# A nanobody against a HEPN domain-containing protein

This nanobody covers a mostly helical surface, bordered by short loops, on a HEPN domain-containing protein from Cyanophyceae. All structures and binding outcomes here are computed, not measured.

Target: MSSEIIDRIQKACDSLRAAQLLLGEGLPDFAMSRAYYTMFYVAEAFLISRDFRFSSHSATISAFGREFIKPKELPVEFHQFLLQAFQSRAIGDYGACGSIEIEEAQIHIERAQKFIDLANNYFQVEPDPDK

Starting nanobody: QVKLQESGGGLVQPGGSLRLSCASSVPVKDLAAVGWYRQAPGKQRELVAGISSLGITYYADSVKGRFTISRDDAKNTVFLQMNSLTTEDTAVYYCNAMEGEDDDLYDYWGQGTQVTVSS

This is the structural model for those sequences.
Amino acid sequence: MSSEIIDRIQKACDSLRAAQLLLGEGLPDFAMSRAYYTMFYVAEAFLISRDFRFSSHSATISAFGREFIKPKELPVEFHQFLLQAFQSRAIGDYGACGSIEIEEAQIHIERAQKFIDLANNYFQVEPDPDK
Amino acid sequence: QVKLQESGGGLVQPGGSLRLSCASSVPVKDLAAVGWYRQAPGKQRELVAGISSLGITYYADSVKGRFTISRDDAKNTVFLQMNSLTTEDTAVYYCNAMEGEDDDLYDYWGQGTQVTVSS
Repeated sequence: MSSEIIDRIQKACDSLRAAQLLLGEGLPDFAMSRAYYTMFYVAEAFLISRDFRFSSHSATISAFGREFIKPKELPVEFHQFLLQAFQSRAIGDYGACGSIEIEEAQIHIERAQKFIDLANNYFQVEPDPDK
Repeated sequence: QVKLQESGGGLVQPGGSLRLSCASSVPVKDLAAVGWYRQAPGKQRELVAGISSLGITYYADSVKGRFTISRDDAKNTVFLQMNSLTTEDTAVYYCNAMEGEDDDLYDYWGQGTQVTVSS
């Protein structure tokens, strides 16, 4: 397994830990952003395993769907989770009055954990060192 | 640059239907996803429905079974068919697409279209 894949999975684990801490501090908008990046880094790890790399978030998300979801190699729900997090992050990052509810951020954190579990199973990687 | 323009809002009675349109200046199939959002007075903007470049759809629980998102790639347009409307659906509806690189994410929002459900 390449060091790039390991690096992306570690970034995902760090982002998930950050999301959980931020939610616990009553900062659901920031927690939502970190939950999105957890899923995004896992998607990058999958794409790197097939020698795909993109600079664009949109290109990365589209390629994850095309390479892994369309051929049914991974469950479609993971693409839906990633897309929903991507779009909900827009509310938190740009909303003049928009803020993410704590309950919504919690849902996305739970989904981000499922992405970590998916990657660990697929790549046979050890769980976050803090566990 | 992506420009989005919503249309199709208006006043409708409870139980009625409306169809919203989001016209895109670029091919919709080249956008990773297009989302419909809504914001009622005094409430937070919420994601209502989305459709991916692959045609994968997702819906908020509050609209599931009543709303349908679709796209017409030839018209560069995404639609939101809204059926069985209730007063709880009254809001400004926004279309959104998102692009960016690495640490820089940029939204493209339409101007919004008002939907009012009342007797």

Numbering runs sequentially along each chain, without an antibody scheme. Every change is in the binder, and each variant is built from and compared with the reference, the best design up to that point.

## CDR2 and CDR3 along the helices

The first variant combines I to G at position 56 with L to Y at position 105. Binder I56 rests on target V76, H79 and Q80, while binder L105 lies against target H57, F86 and R89 and hydrogen bonds through its backbone to Y94. The model suggests that the pair leaves affinity far lower. No reliable pose emerges. Lost hydrophobic contact or an oversized tyrosine could be responsible, and the starting design remains the reference.

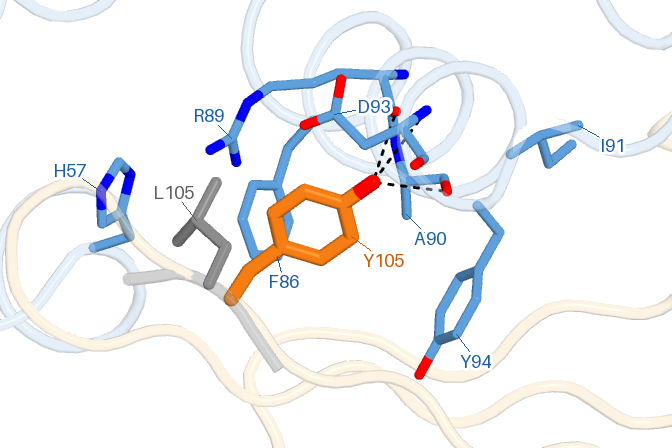
L to Y at position 105 near target H57, F86 and R89, with the old side chain gray, the new one orange and target residues blue. Here and below, any dashes link polar atoms that lie close in one sampled model; the description keeps to bonds found in a majority of the models.

Next come Y to V at position 58 and D to G at position 107. Binder Y58 covers target L83, Q84 and Q87, hydrogen bonding to the last, and binder D107 sits against target A90 and Y94. With these changes, predicted association improves, and both are carried forward. Valine fits against target Q80, L83 and Q84, while glycine makes no lasting contact. The backbone of binder V34 gains a hydrogen bond to target Q87, although binder L105 lets go of target R89 and Y94. The smaller residues may let the binder settle differently, but this variant cannot divide the credit.

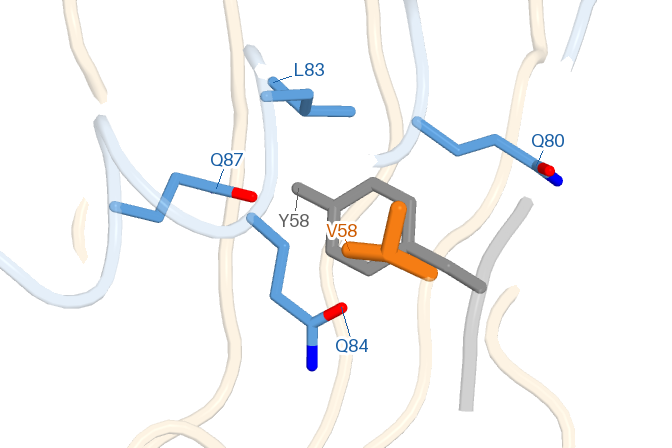
Y to V at position 58, with target Q80, L83, Q84 and Q87.

Then we have M to F at position 98 and L to V at position 105. The methionine contacts target F86 and A90, and the leucine now leans on target H57. The computed outcome against the reference is a gain, so both changes stay. Phenylalanine keeps methionine's partners, valine just grazes target R89 and A90, and binder G100 gains a backbone hydrogen bond to target S58. A rigid ring plausibly suits this nonpolar patch, though valine may also contribute.

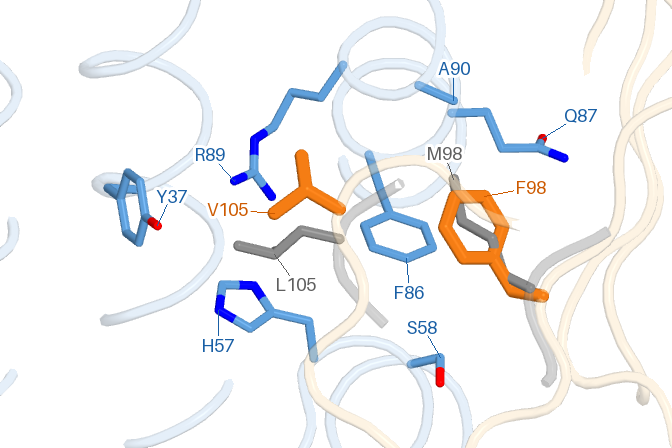
M to F at position 98 and L to V at position 105, with target H57, F86, R89 and A90.

Now I to G at position 56 appears alone, removing a side chain that rests on target V76 and H79. Following this change, the target is predicted to be bound far worse than by the reference. The model cannot place the binder with confidence, which suggests that isoleucine is a hydrophobic anchor for CDR2.

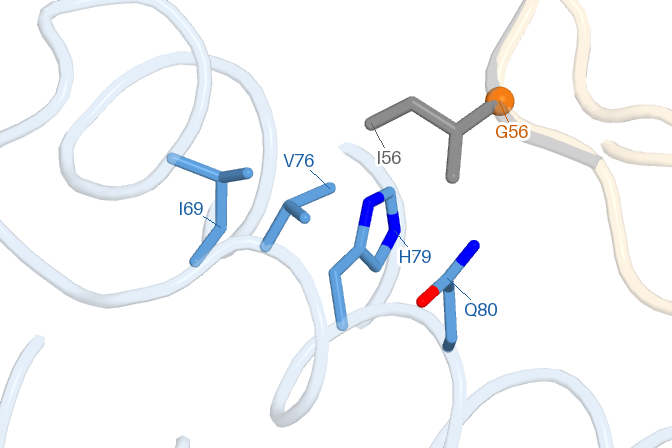
I to G at position 56, laid onto the reference pose near target V76, H79 and Q80.

Nearby are G to A at position 50 and T to Q at position 57. The glycine brushes target Q87, and the threonine's backbone hydrogen bonds to target Q80. This variant behaves in the model as a severely compromised binder. It has no dependable pose to inspect. An added methyl might crowd the interface, or glutamine might unsettle the strand, but the two effects are not separated.

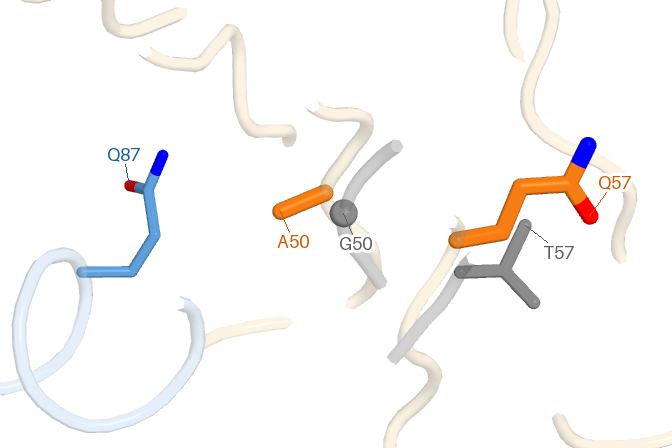
G to A at position 50 and T to Q at position 57, with target Q87.

G to D at position 107 restores aspartate where glycine has no stable target contact. The binder carrying it is predicted to underperform the reference by a wide margin. Aspartate forms a salt bridge with target R89, but also approaches the like-charged target D93. The pose shifts and makes new contacts, including binder R45 with target Y94, while binder V34 loses its bond to target Q87 and binder F98 leaves target A90. The salt bridge apparently cannot pay for the disturbed fit.

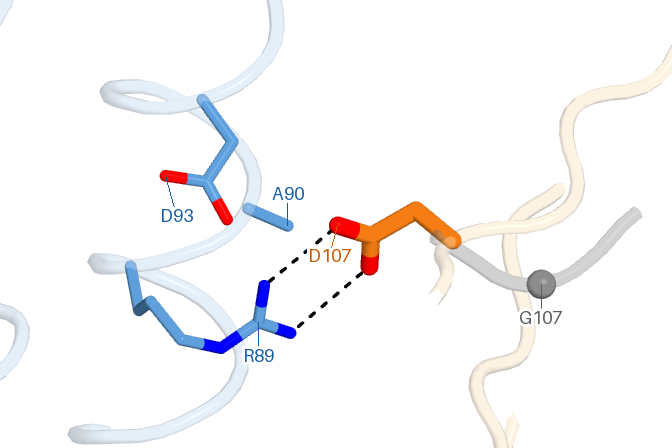
G to D at position 107, with target R89, A90 and D93.

S to T at position 52 adds a methyl to a residue in light contact with target H79 and L83. The model suggests that this leaves affinity much lower. Threonine sits more firmly against those same residues, so the contacts do not explain the loss. The space may simply be too tight for a branched side chain.

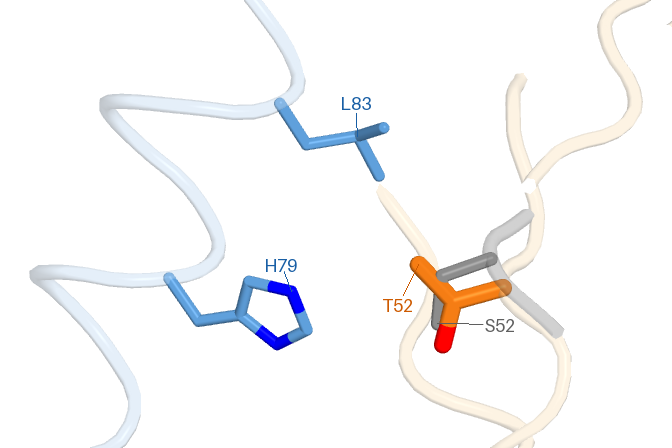
S to T at position 52, with target H79 and L83.

## CDR3 and its CDR1 neighbors

The next variant pairs G to L at position 100 with G to Q at position 107. Binder G100 makes backbone hydrogen bonds to target S56 and S58, whereas binder G107 has no regular partner. With both changes, modelled association deteriorates sharply. No convincing complex forms, perhaps because CDR3 cannot accommodate a large side chain at one or both sites.

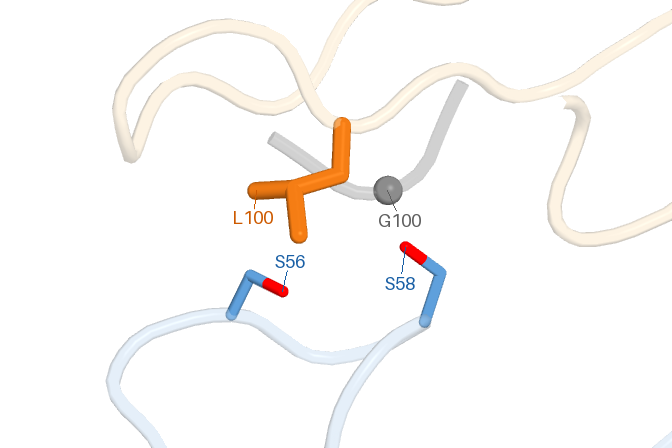
G to L at position 100, laid onto the reference pose beside target S56 and S58.

A to P at position 33 comes with N to G at position 96. The alanine lightly touches target L83 and Q87, and the asparagine skims target A90. The predicted outcome against the reference is a large loss. Proline contacts target L83, F86 and Q87, while the new glycine has no steady partner. Binder G107 gains a backbone bond to target Y94, but binder G100 loses its bond to target S58 and binder W109 leaves target A90. Both changes alter backbone freedom, so either could misplace the loops.

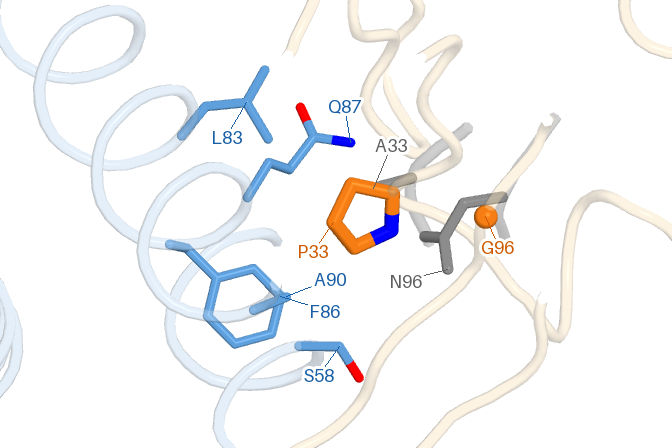
A to P at position 33 and N to G at position 96, with target L83, F86, Q87 and A90.

G to S at position 100 puts a small polar side chain on the residue whose backbone bonds to target S56 and S58. Following this change, the target is expected to be bound better, and the variant becomes the reference. The hydrogen bonding moves to a backbone-to-backbone link with target A59. Since that link does not use the hydroxyl, serine may help by steadying the loop while adding little bulk.

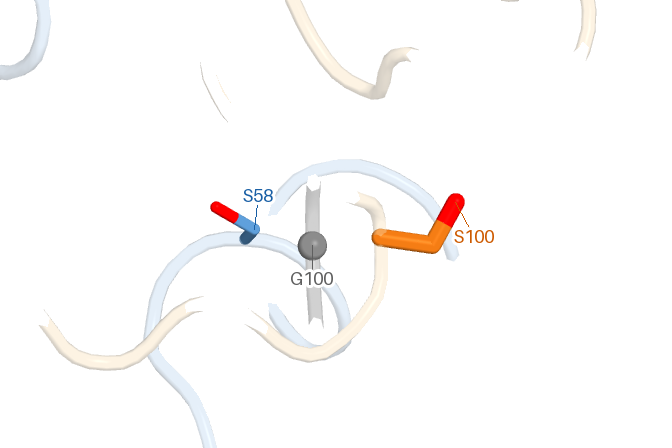
G to S at position 100, with target S58.

F to M at position 98 is then combined with D to N at position 103. The ring lies on target F86 and A90, and the aspartate against target S56. This variant behaves as a much weaker binder in the prediction. Methionine retains the ring's partners, while asparagine only brushes target Y37. Binder A33 gains contact with target Q87, but binder Y37 and L47 lose their packing against target Q87 and Q84, respectively. Either change could be loosening the framework's fit.

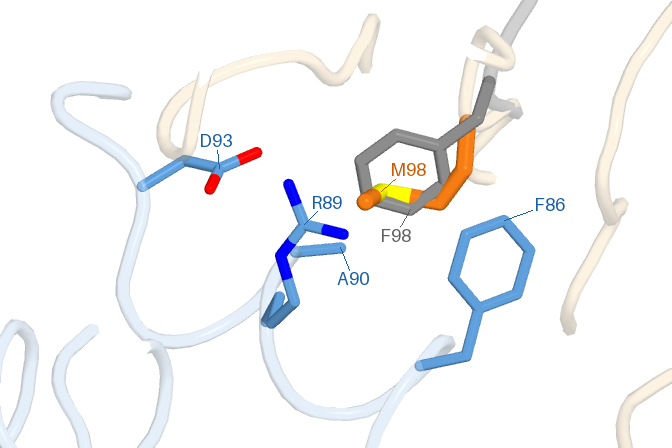
F to M at position 98, with the old binder laid onto the new pose near target F86 and A90.

F to M at position 98 on its own isolates the ring that covers target F86 and A90. This binder is computed to fall far short of the reference. Methionine reaches the same residues, so the identity of the partners explains nothing. A flat, rigid ring probably fills the patch better than a flexible chain.

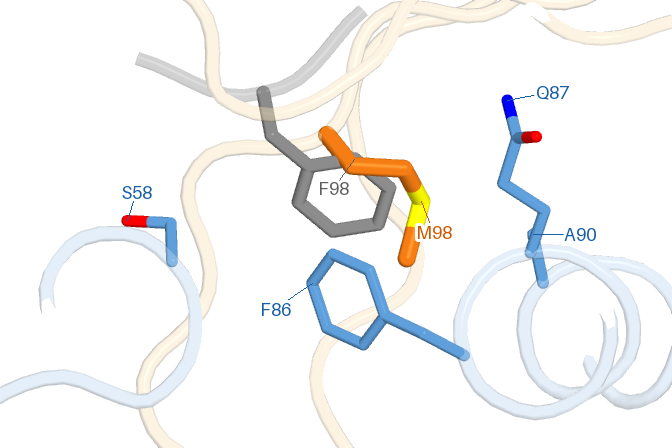
F to M at position 98, with target S58, F86, Q87 and A90.

## The CDR2 tip and the central patch

Here the changes are G to F at position 35 and L to R at position 54. The glycine is in faint contact with target Q87, and the leucine rests on target G65. The model suggests that they leave affinity far lower. The pose is too uncertain to read. Phenylalanine may not fit where glycine sat, and arginine would bring positive charge near target R66 and K70.

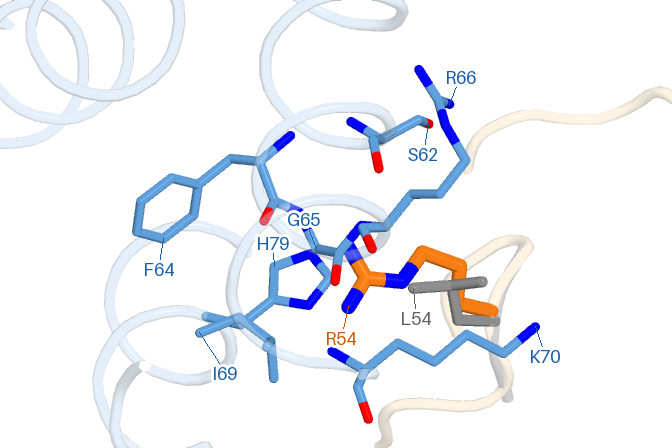
L to R at position 54, laid onto the reference pose near target G65, R66 and K70.

F to L at position 98 keeps a hydrophobic side chain in place of the ring on target F86 and A90. With leucine, predicted association deteriorates greatly. It touches target F86, Q87 and A90, and binder S100 gains hydrogen bonds to the backbone of target H57 and S58, but binder I56 leaves target V76. Taken with methionine, this suggests that the site needs aromatic shape as well as hydrophobicity.

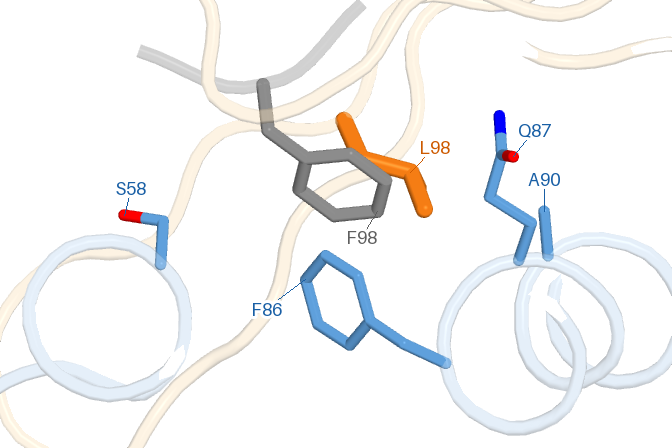
F to L at position 98, with target S58, F86, Q87 and A90.

L to F at position 54 is paired with G to D at position 107. The leucine sits on target G65, and the glycine has no persistent contact. The computed outcome is a heavy loss against the reference. The new ring reaches target G65 and H79, while aspartate grazes target A90. Binder S100 adds hydrogen bonds to target H57 and S58, but binder I56 loses target H79 and binder F98 loses target A90. Given its earlier effect, aspartate could account for the result alone.

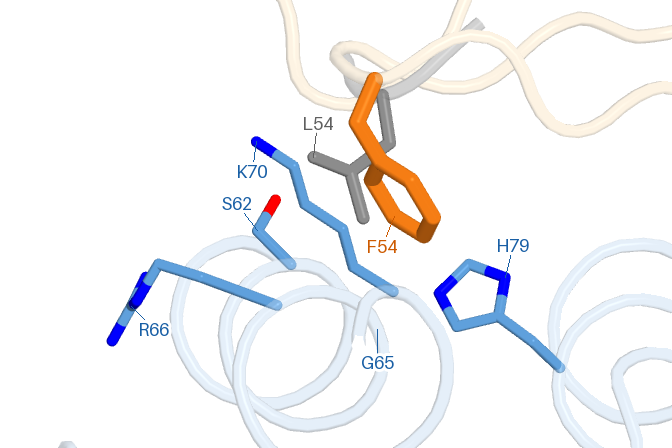
L to F at position 54, with target G65, R66, K70 and H79.

L to F at position 54 also appears with F to M at position 98, replacing the residues on target G65 and on target F86 and A90, respectively. Following these changes, the target is predicted to be bound much worse. The ring at 54 spreads over target G65, R66 and K70, and methionine touches target F86, Q87 and A90. The wider contact at the tip seems unable to offset losing the central ring.

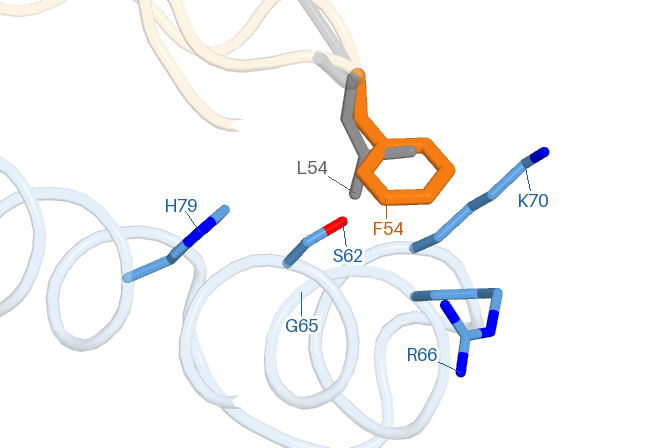
L to F at position 54, near target G65, R66 and K70.

G to D at position 107 returns alone, now with serine at 100, again replacing a glycine without a steady partner. The variant behaves in the model as a badly compromised binder. Aspartate again pairs with target R89 while sitting near target D93. Binder F98 and S100 gain contacts around target S58 and H57, but F98 leaves target A90. That contact disappears whenever aspartate is restored, suggesting that it disturbs how CDR3 sits.

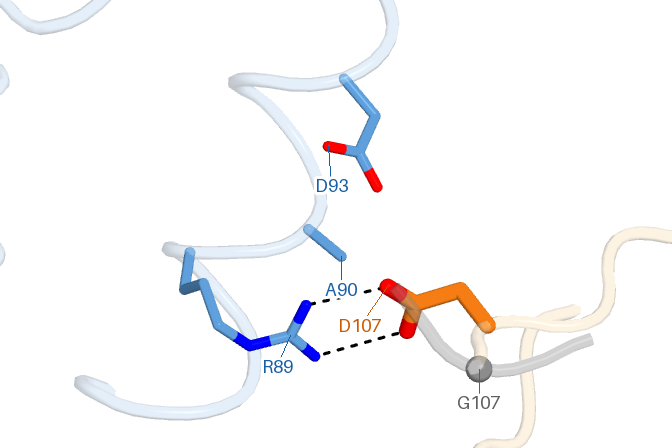
G to D at position 107, beside target R89, A90 and D93.

L to F at position 54 is also tried with D to N at position 103. The original residues lie against target G65 and S56, respectively. This binder is predicted to underperform the reference. Phenylalanine contacts target G65, R66 and H79, and asparagine stays on target S56. These contacts offer no clear explanation, and neither change is tested alone.

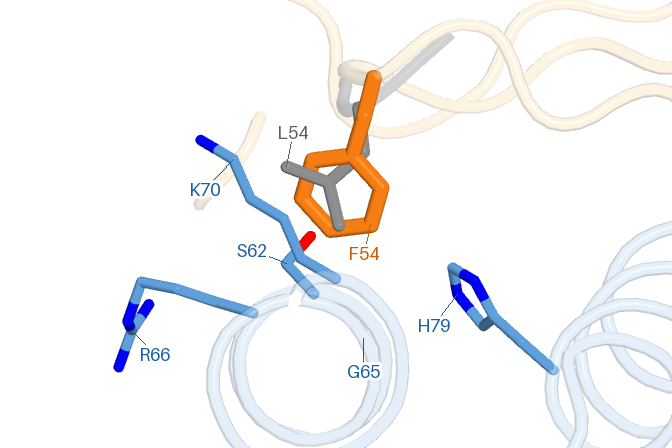
L to F at position 54, among target G65, R66 and H79.

## The whole interface

The best design carries V58, F98, S100, V105 and G107. It has a confidently modelled interface and is predicted to bind far better than the starting nanobody.

Final nanobody: QVKLQESGGGLVQPGGSLRLSCASSVPVKDLAAVGWYRQAPGKQRELVAGISSLGITVYADSVKGRFTISRDDAKNTVFLQMNSLTTEDTAVYYCNAFESEDDDVYGYWGQGTQVTVSS

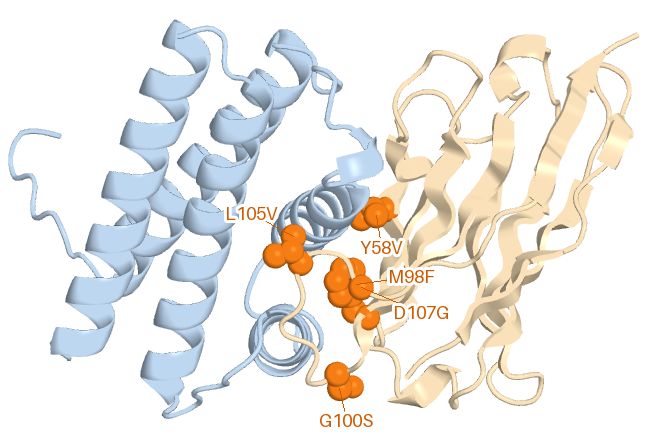
The final complex, with the target pale blue, the binder pale orange and the changed side chains as orange spheres.

The predictions favor an aromatic ring at binder position 98 over target F86 and A90, and a hydrophobic anchor such as isoleucine at 56 against target V76 and H79. They prefer serine to threonine at 52, serine to glycine at 100, and glycine to aspartate at 107. Valines at 58 and 105 fit the best design, although neither is tested alone. The framework carries part of the interface too, with binder Y37 and L47 around target Q87 and binder W109 on target A90 and Y94.

The predictions argue against stripping the side chain from 56, putting methionine or leucine at 98, or placing an acid at 107 for the sake of target R89. Added bulk at 35, 50, 54 and 100 is suspect, but only on evidence from paired changes. On this surface, extra contacts and hydrogen bonds are a poor trade if they disturb the hydrophobic fit along the helices.